# Reshaping a minibinder against a RidA family protein

The target is a RidA family protein. The binding site spans the face of its β-strands and adjoining loops, and the binder is a 63-residue chain with two helices.

Target sequence: MERKPILDAKTIGPYSPAQKVGNFLFVSGQIGLNPTTGVLENKDIETETKQTLVNLLAILNSAGYDSGDVISTTVYLKDIGDFAAMNAVYASFFQQGNYPTRATVQVAALPKDARVEISAIAYRQHKR

Starting binder: SSRRELEILAIRAIKDQAREYFRFLLSRSNLTPGQREIIRQVAEKKMREFDDAIRVVEEEENQ

Co-folded model of the target and the binder:
């Protein structure tokens, strides 16, 4: 029988972007760090959200998932006033008619003074 | 069954970390009562999603 590896404790925190458990993928909160430069893409909320979602998608794809497998997201905003601009970018990353469930919440602070953080849960049955 | 047990323990650990993160978010002093309530509702939704994931793992194990 094929087994999925169990992630150890050091791969759950900020150094482990995702944990695969059975058919689930739990993607830890991503912020808009450019993976090449290590710098937050924070010119404006639209640019920062785009980089956040690009980072999320890269993690999904590396694990064999795509955006259509995402069943739930949580969006953390430093300022709820950014919701409309964030949402416009967010909508372009998911297929209309098949959006994941979403919760959006304003928080007091995010890592590296980010404006947006997005976590996700994906599910994909691998029988095929 | 030890594979199922390890998977369930992994999801419980992820759930516990999420619970601590929400507890941290709720500890911030500059939140209005409305903001606190929204954070609590989001936390409850996330806890249910982890519990649902555990049930799915249990059901898949029984196939």
């Amino acid at each position: 029988m094929e087994r999925k590896p169990i992630l150890d404790a050091k791969t759950i925190g900020p150094y482990s972007p995702a944990q695969k458990v059975g058919n689930f993928l739990f993607v830890s909160g991503q912020i808009g760090l450019n993976p090449t430069t290590g710098v937050l893409e924070n010119k404006d909320i639209e640019t920062e959200t785009k980089q956040t979602l690009v980072n999320l998608l890269a993690i999904l794809n590396s694990a064999g998932y795509d955006s259509g497998d995402v069943i739930s997201t949580t969006v953390y905003l430093k300022d709820i006033g950014d919701f409309a601009a964030m949402n416009a970018v967010y909508a372009s990353f998911f297929q209309q008619g098949n959006y994941p469930t979403r919760a959006t919440v304003q928080v007091a602070a995010l890592p590296k003074d980010a404006r947006v953080e997005i976590s996700a849960i994906a599910y994909r049955q691998h029988k095929r | 069954s030890s594979r199922r047990e390890l998977e369930i323990l992994a999801i419980r650990a992820i759930k516990d970390q999420a619970r601590e993160y929400f507890r941290f978010l709720l500890s911030r002093s500059n939140l209005t009562p409305g903001q606190r309530e929204i954070i609590r509702q989001v936390a409850e939704k996330k806890m249910r999603e982890f519990d649902d994931a555990i049930r799915v793992v249990e059901e898949e194990e029984n196939q």

All structures and outcomes here come from computation, and none from experiment. Each candidate makes one or two changes to the template, the best binder so far, which at first is the starting design.

## Leu25→Phe

What does an aromatic ring do here in helix 1?

Result: The modelled interface deteriorates sharply. Leu25 rests against the target's Tyr76 and Val107, whereas the Phe candidate cannot be placed reliably. The rigid ring may not fit between them.

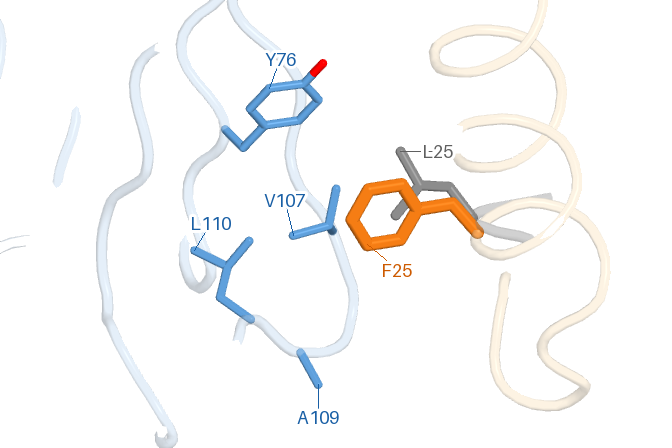
Leu25→Phe by target Tyr76 and Val107, with the old side chain gray, the new orange and the target's residues blue. Throughout, dashed lines are the polar contacts of just the one model drawn; the text goes by what most predictions agree on, which may be fewer bonds.

## Glu7→Tyr

How does tyrosine fare early in helix 1?

Result: It is predicted to impair binding severely. Glu7 lies against the target's Val21, but with Tyr the binder's position becomes uncertain, perhaps because the ring is too bulky.

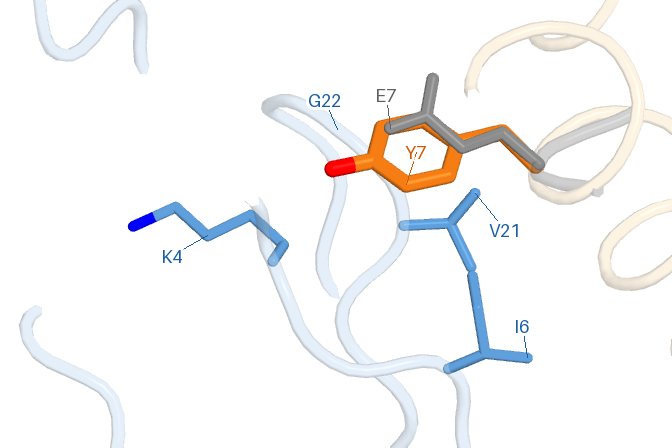
Glu7→Tyr overlaid on the template's pose, near target Val21 and Gly22.

## Glu7→Trp

And tryptophan at the same position?

Result: This candidate is far inferior by the score. Trp keeps the target's Val21 and also reaches Met1 and Gly22. Those added contacts do not explain the loss, though both aromatics suggest that bulk is unwelcome.

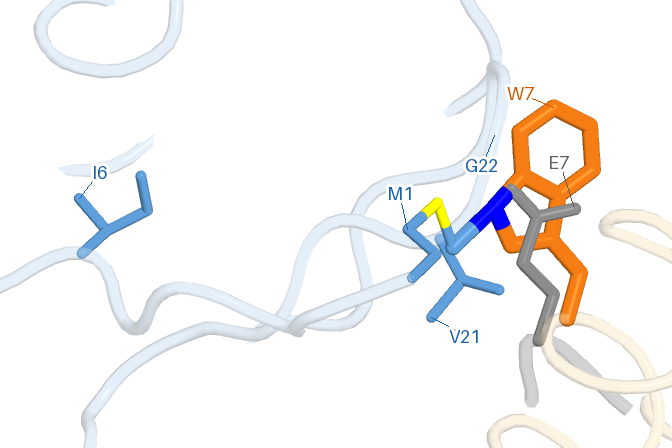
Glu7→Trp with target Met1, Val21 and Gly22.

## Ile14→Ser

What follows from a small, polar residue in helix 1?

Result: Predicted binding suffers greatly. Ile14 covers the target's Gln19 and Phe26. Serine probably offers too little nonpolar surface, and no dependable arrangement emerges.

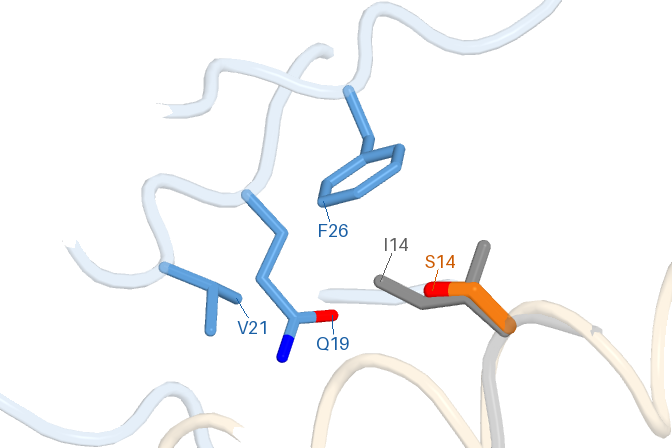
Ile14→Ser overlaid on the template's pose, near target Gln19 and Phe26.

## Ala10→Leu and Lys46→Leu

What does a leucine in each helix do?

Result: The modelled interface deteriorates badly. Ala10 touches the target's Val21, and Lys46 hydrogen-bonds to its Thr74. Leucine could crowd the first and cannot bond to the second, so either change might explain the unsettled placement.

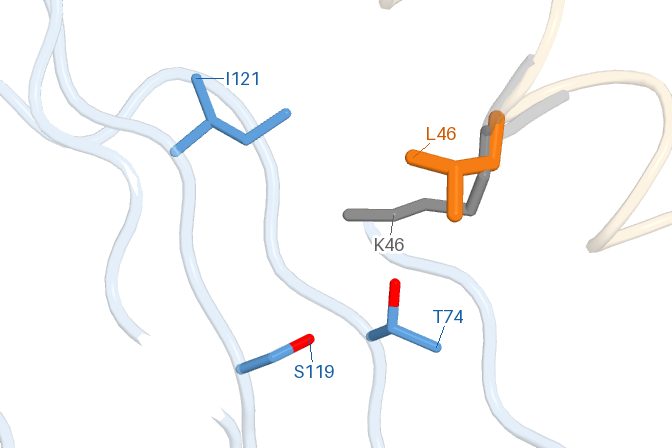
Lys46→Leu overlaid on the template's pose, near target Thr74 and Ser119.

## Ile39→Tyr and Phe50→Val

What if helix 2 gains one ring and loses another?

Result: The pair is predicted to impair binding. Tyr39 still meets the target's Val105, but Val50 loses its Phe26. Binder Ser29 gains a hydrogen bond to the target's Ala108 backbone, while binder Arg28 and Ile38 lose their packing. Neither change can be singled out.

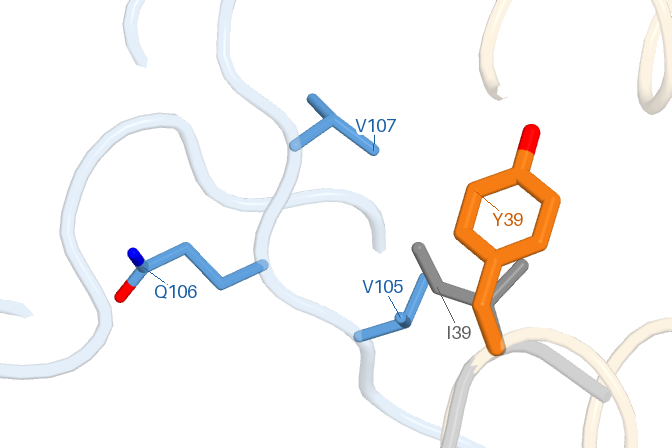
Ile39→Tyr with target Val105 and Val107.

## Val56→Tyr

How does a larger residue fare late in helix 2?

Result: By the score, it is inferior. Val56 touches the target's Phe24 and Tyr123, while Tyr keeps only Phe24. Binder Glu60 also loses its hydrogen bond to the target's Asn23, suggesting that the ring displaces this end.

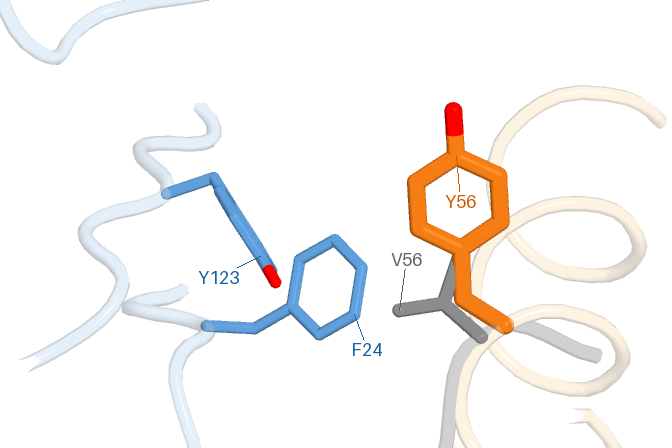
Val56→Tyr with target Phe24 and Tyr123.

## Ala10→Gln and Leu25→Ala

What if one helix 1 residue grows while another shrinks?

Result: The modelled interface deteriorates markedly. Gln10 retains the target's Val21, but Ala25 no longer reaches its Tyr76 or Val107. Lost packing is a plausible cause, although Gln10 may contribute.

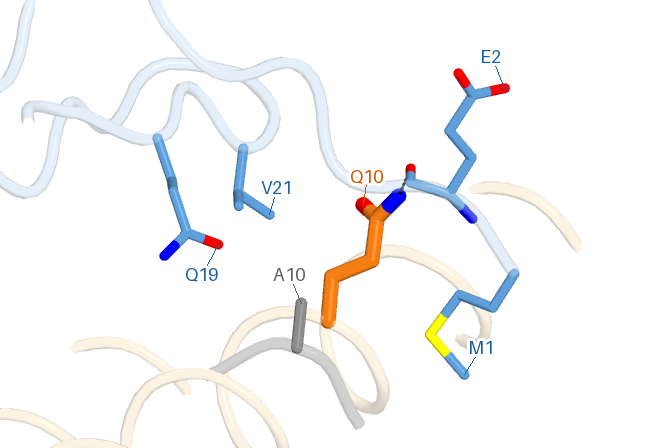
Ala10→Gln with target Gln19 and Val21.

## Ala53→Glu

What does an added acid do in helix 2?

Result: A large loss of binding is predicted, with no trustworthy placement. Ala53 sits against the target's Phe24, where a longer, charged side chain probably lacks both room and water.

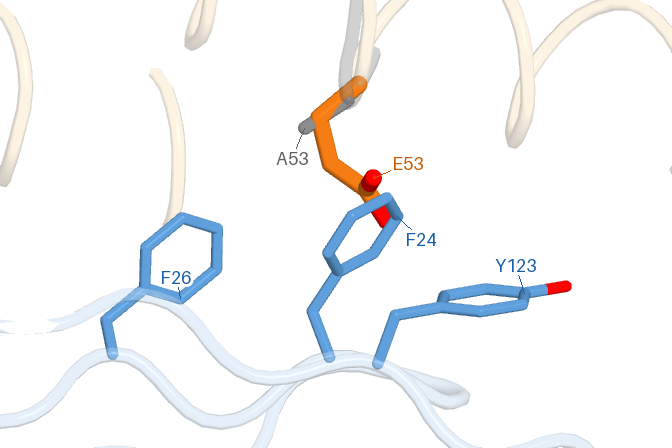
Ala53→Glu overlaid on the template's pose, near target Phe24 and Phe26.

## Gln17→Phe and Lys45→Asp

How do a ring in helix 1 and a charge reversal in helix 2 combine?

Result: The candidate scores as far inferior, and its docking is uncertain. Gln17 has no lasting target contact, and Lys45 only grazes the target's Ser72 and Thr101 to Ala103. Such light contacts leave the loss unexplained.

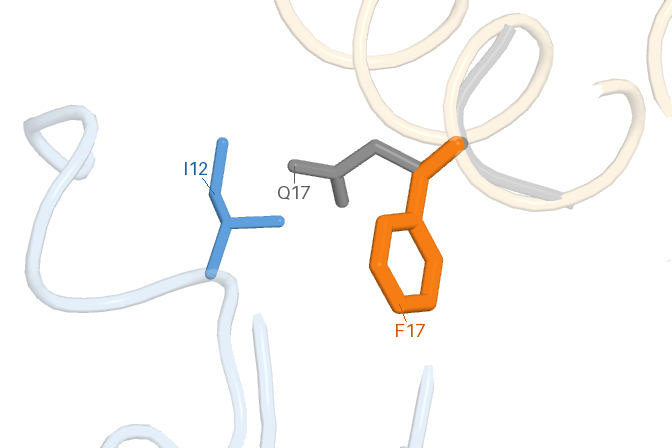
Gln17→Phe overlaid on the template's pose, near target Ile12.

## Arg28→Glu and Gln63→Asn

What happens when the connecting loop and chain end both change?

Result: Predicted binding is heavily impaired, and the binder has no clear position. Arg28 leans on the target's Ala108, while Gln63 just brushes its Lys127. Shortening residue 28 and reversing its charge seems the likelier cause, but is not tested alone.

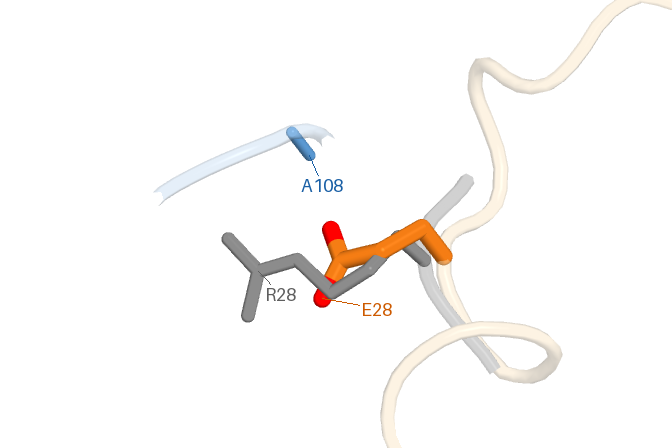
Arg28→Glu overlaid on the template's pose, near target Ala108.

## Ile11→Val and Val56→Ala

What comes of trimming a side chain in each helix?

Result: The modelled interface deteriorates steeply, leaving the arrangement in doubt. Ile11 contacts the target's Val21 and Phe26, and Val56 its Phe24 and Tyr123. Either trim could leave a gap.

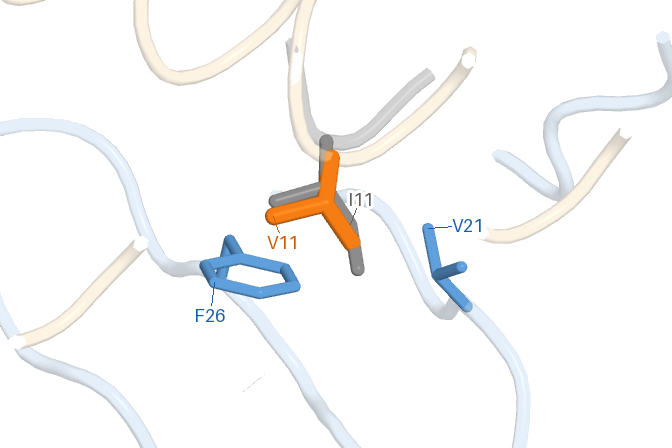
Ile11→Val with target Val21 and Phe26.

## Ile11→Leu

What does moving a branch do in helix 1?

Result: It is predicted to impair binding greatly. Leucine matches isoleucine in size, yet the complex is no longer placed reliably. Packing against the target's Val21 and Phe26 apparently depends on shape.

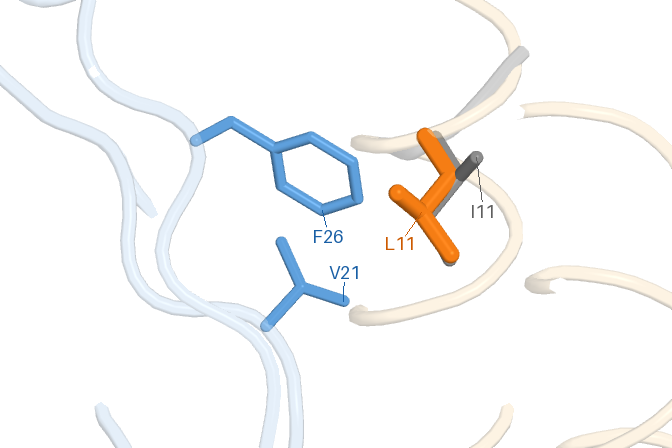
Ile11→Leu overlaid on the template's pose, near target Val21 and Phe26.

## Phe50→Tyr

What difference does one hydroxyl make in helix 2?

Result: The modelled interface improves, and this candidate becomes the template. Both rings stack against the target's Phe26. No new hydrogen bond appears, so the contacts do not explain the gain.

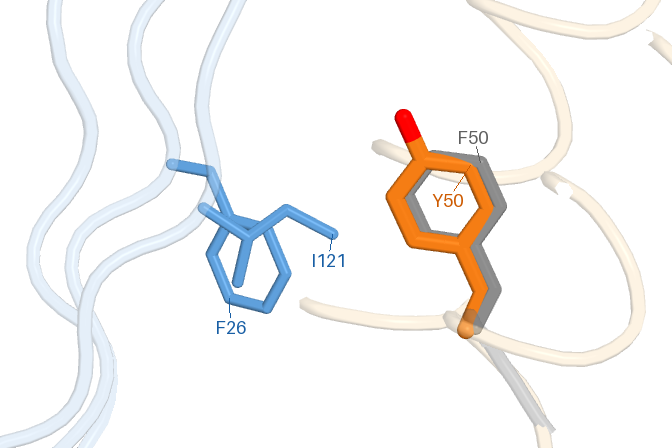
Phe50→Tyr with target Phe26 and Ile121.

## Ile14→Leu

How does leucine fare in this part of helix 1?

Result: It is inferior to the template by the score. Like Ile, it touches the target's Gln19 and Phe26. The loss is milder than with serine, suggesting that nonpolar bulk helps and branching refines the fit.

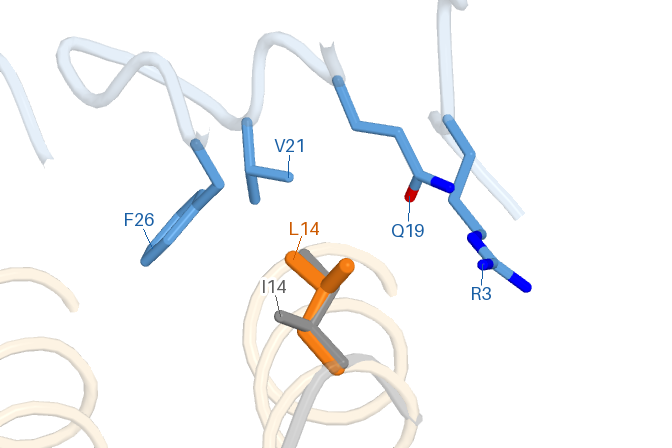
Ile14→Leu with target Gln19 and Phe26.

## Ile38→Arg and Tyr50→Phe

What if helix 2 gains an arginine and position 50 reverts?

Result: The pair is predicted to improve binding and becomes the template. Arg38 keeps the packing on the target's Val105 and adds a hydrogen bond to its Thr104 backbone. Phe50 still meets the target's Phe26, and binder Tyr21 now rests against target Glu117.

Only Arg38 distinguishes this candidate from the starting design, so it earns the credit for the gain over that design. Its nonpolar stem and polar tip probably suit a spot offering both a valine and an accessible backbone.

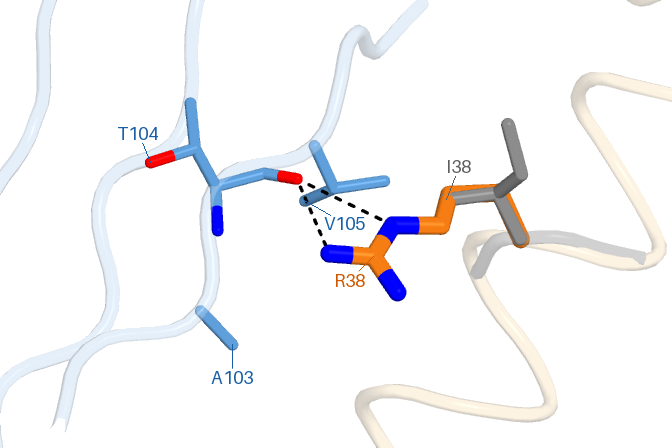
Ile38→Arg with target Thr104 and Val105.

## Glu7→Gln and Phe50→Tyr

What about removing a helix 1 charge while restoring the hydroxyl?

Result: The modelled interface is essentially unchanged, so the template stays. Gln7 keeps the target's Val21, and Tyr50 its Phe26. Both may be neutral here, or their effects may cancel.

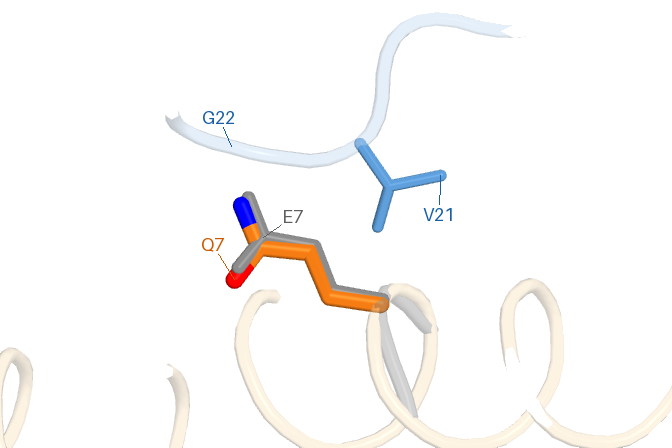
Glu7→Gln with target Val21 and Gly22.

## Val56→Thr

What does swapping a methyl for a hydroxyl do in helix 2?

Result: Predicted binding is severely impaired, and the placement becomes unreliable. Threonine resembles valine in shape, so its polarity probably sits poorly against the target's Phe24 and Tyr123.

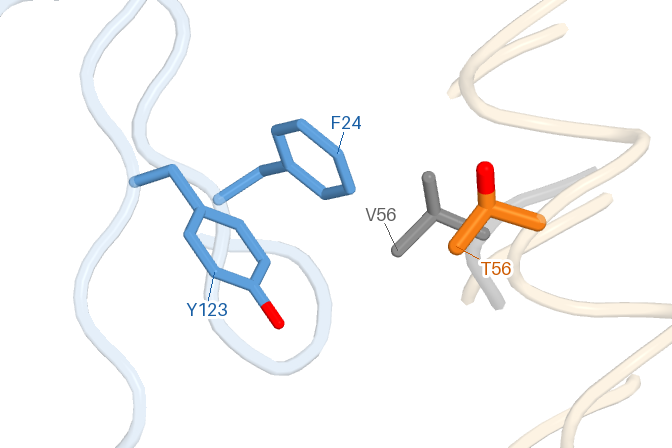
Val56→Thr overlaid on the template's pose, near target Phe24 and Tyr123.

## Ala18→Lys

How does a long, basic residue fare midway along helix 1?

Result: The score marks it as far inferior, with no settled docking. Ala18 makes no persistent target contact, so lost contacts cannot explain this. Lysine may push a charge into a confined space.

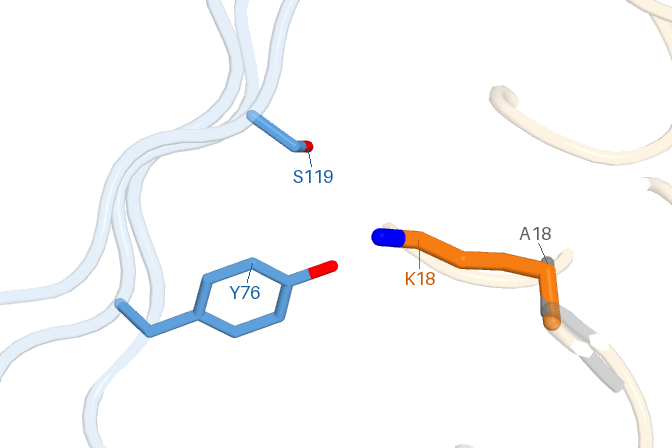
Ala18→Lys overlaid on the template's pose, near target Tyr76 and Ser119.

## What the predictions favor

The best design is the starting binder with Ile38→Arg alone. It is far superior to the start by the score, and its interface is predicted with confidence.

Final binder: SSRRELEILAIRAIKDQAREYFRFLLSRSNLTPGQRERIRQVAEKKMREFDDAIRVVEEEENQ

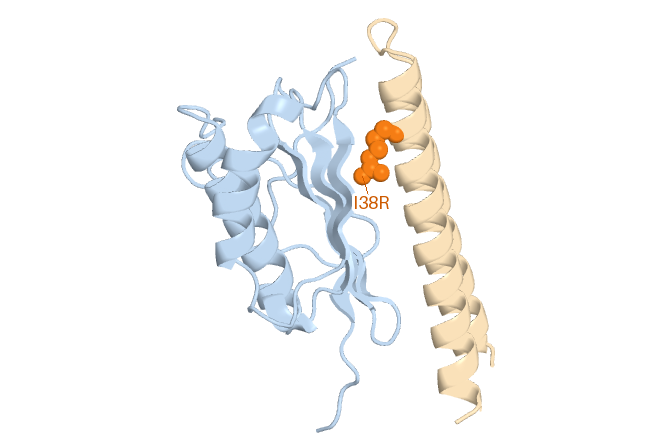
The whole final complex, with the target pale blue, the binder pale orange and Arg38 as orange spheres.

The predictions favor closely fitted nonpolar side chains over the target's Val21, Phe24, Phe26 and Tyr123. On the binder, that means isoleucine at 11 and 14, Phe or Tyr at 50, alanine at 53 and valine at 56. Binder Leu25 suits the target's Tyr76 and Val107.

Polar contacts complement this packing. Binder Arg38 bonds to the target's Thr104 backbone while covering Val105. The final model also has hydrogen bonds from binder Tyr21 to target Glu117, Lys46 to target Thr74 and Ser119, Glu49 to target Ser72, and Glu60 to target Asn23 and Tyr123, though none is tested alone.

The predictions argue against rings at binder positions 7, 25 and 56, small polar residues at 14 and 56, long charged residues at 18 and 53, and even leucine in place of isoleucine at 11 and 14.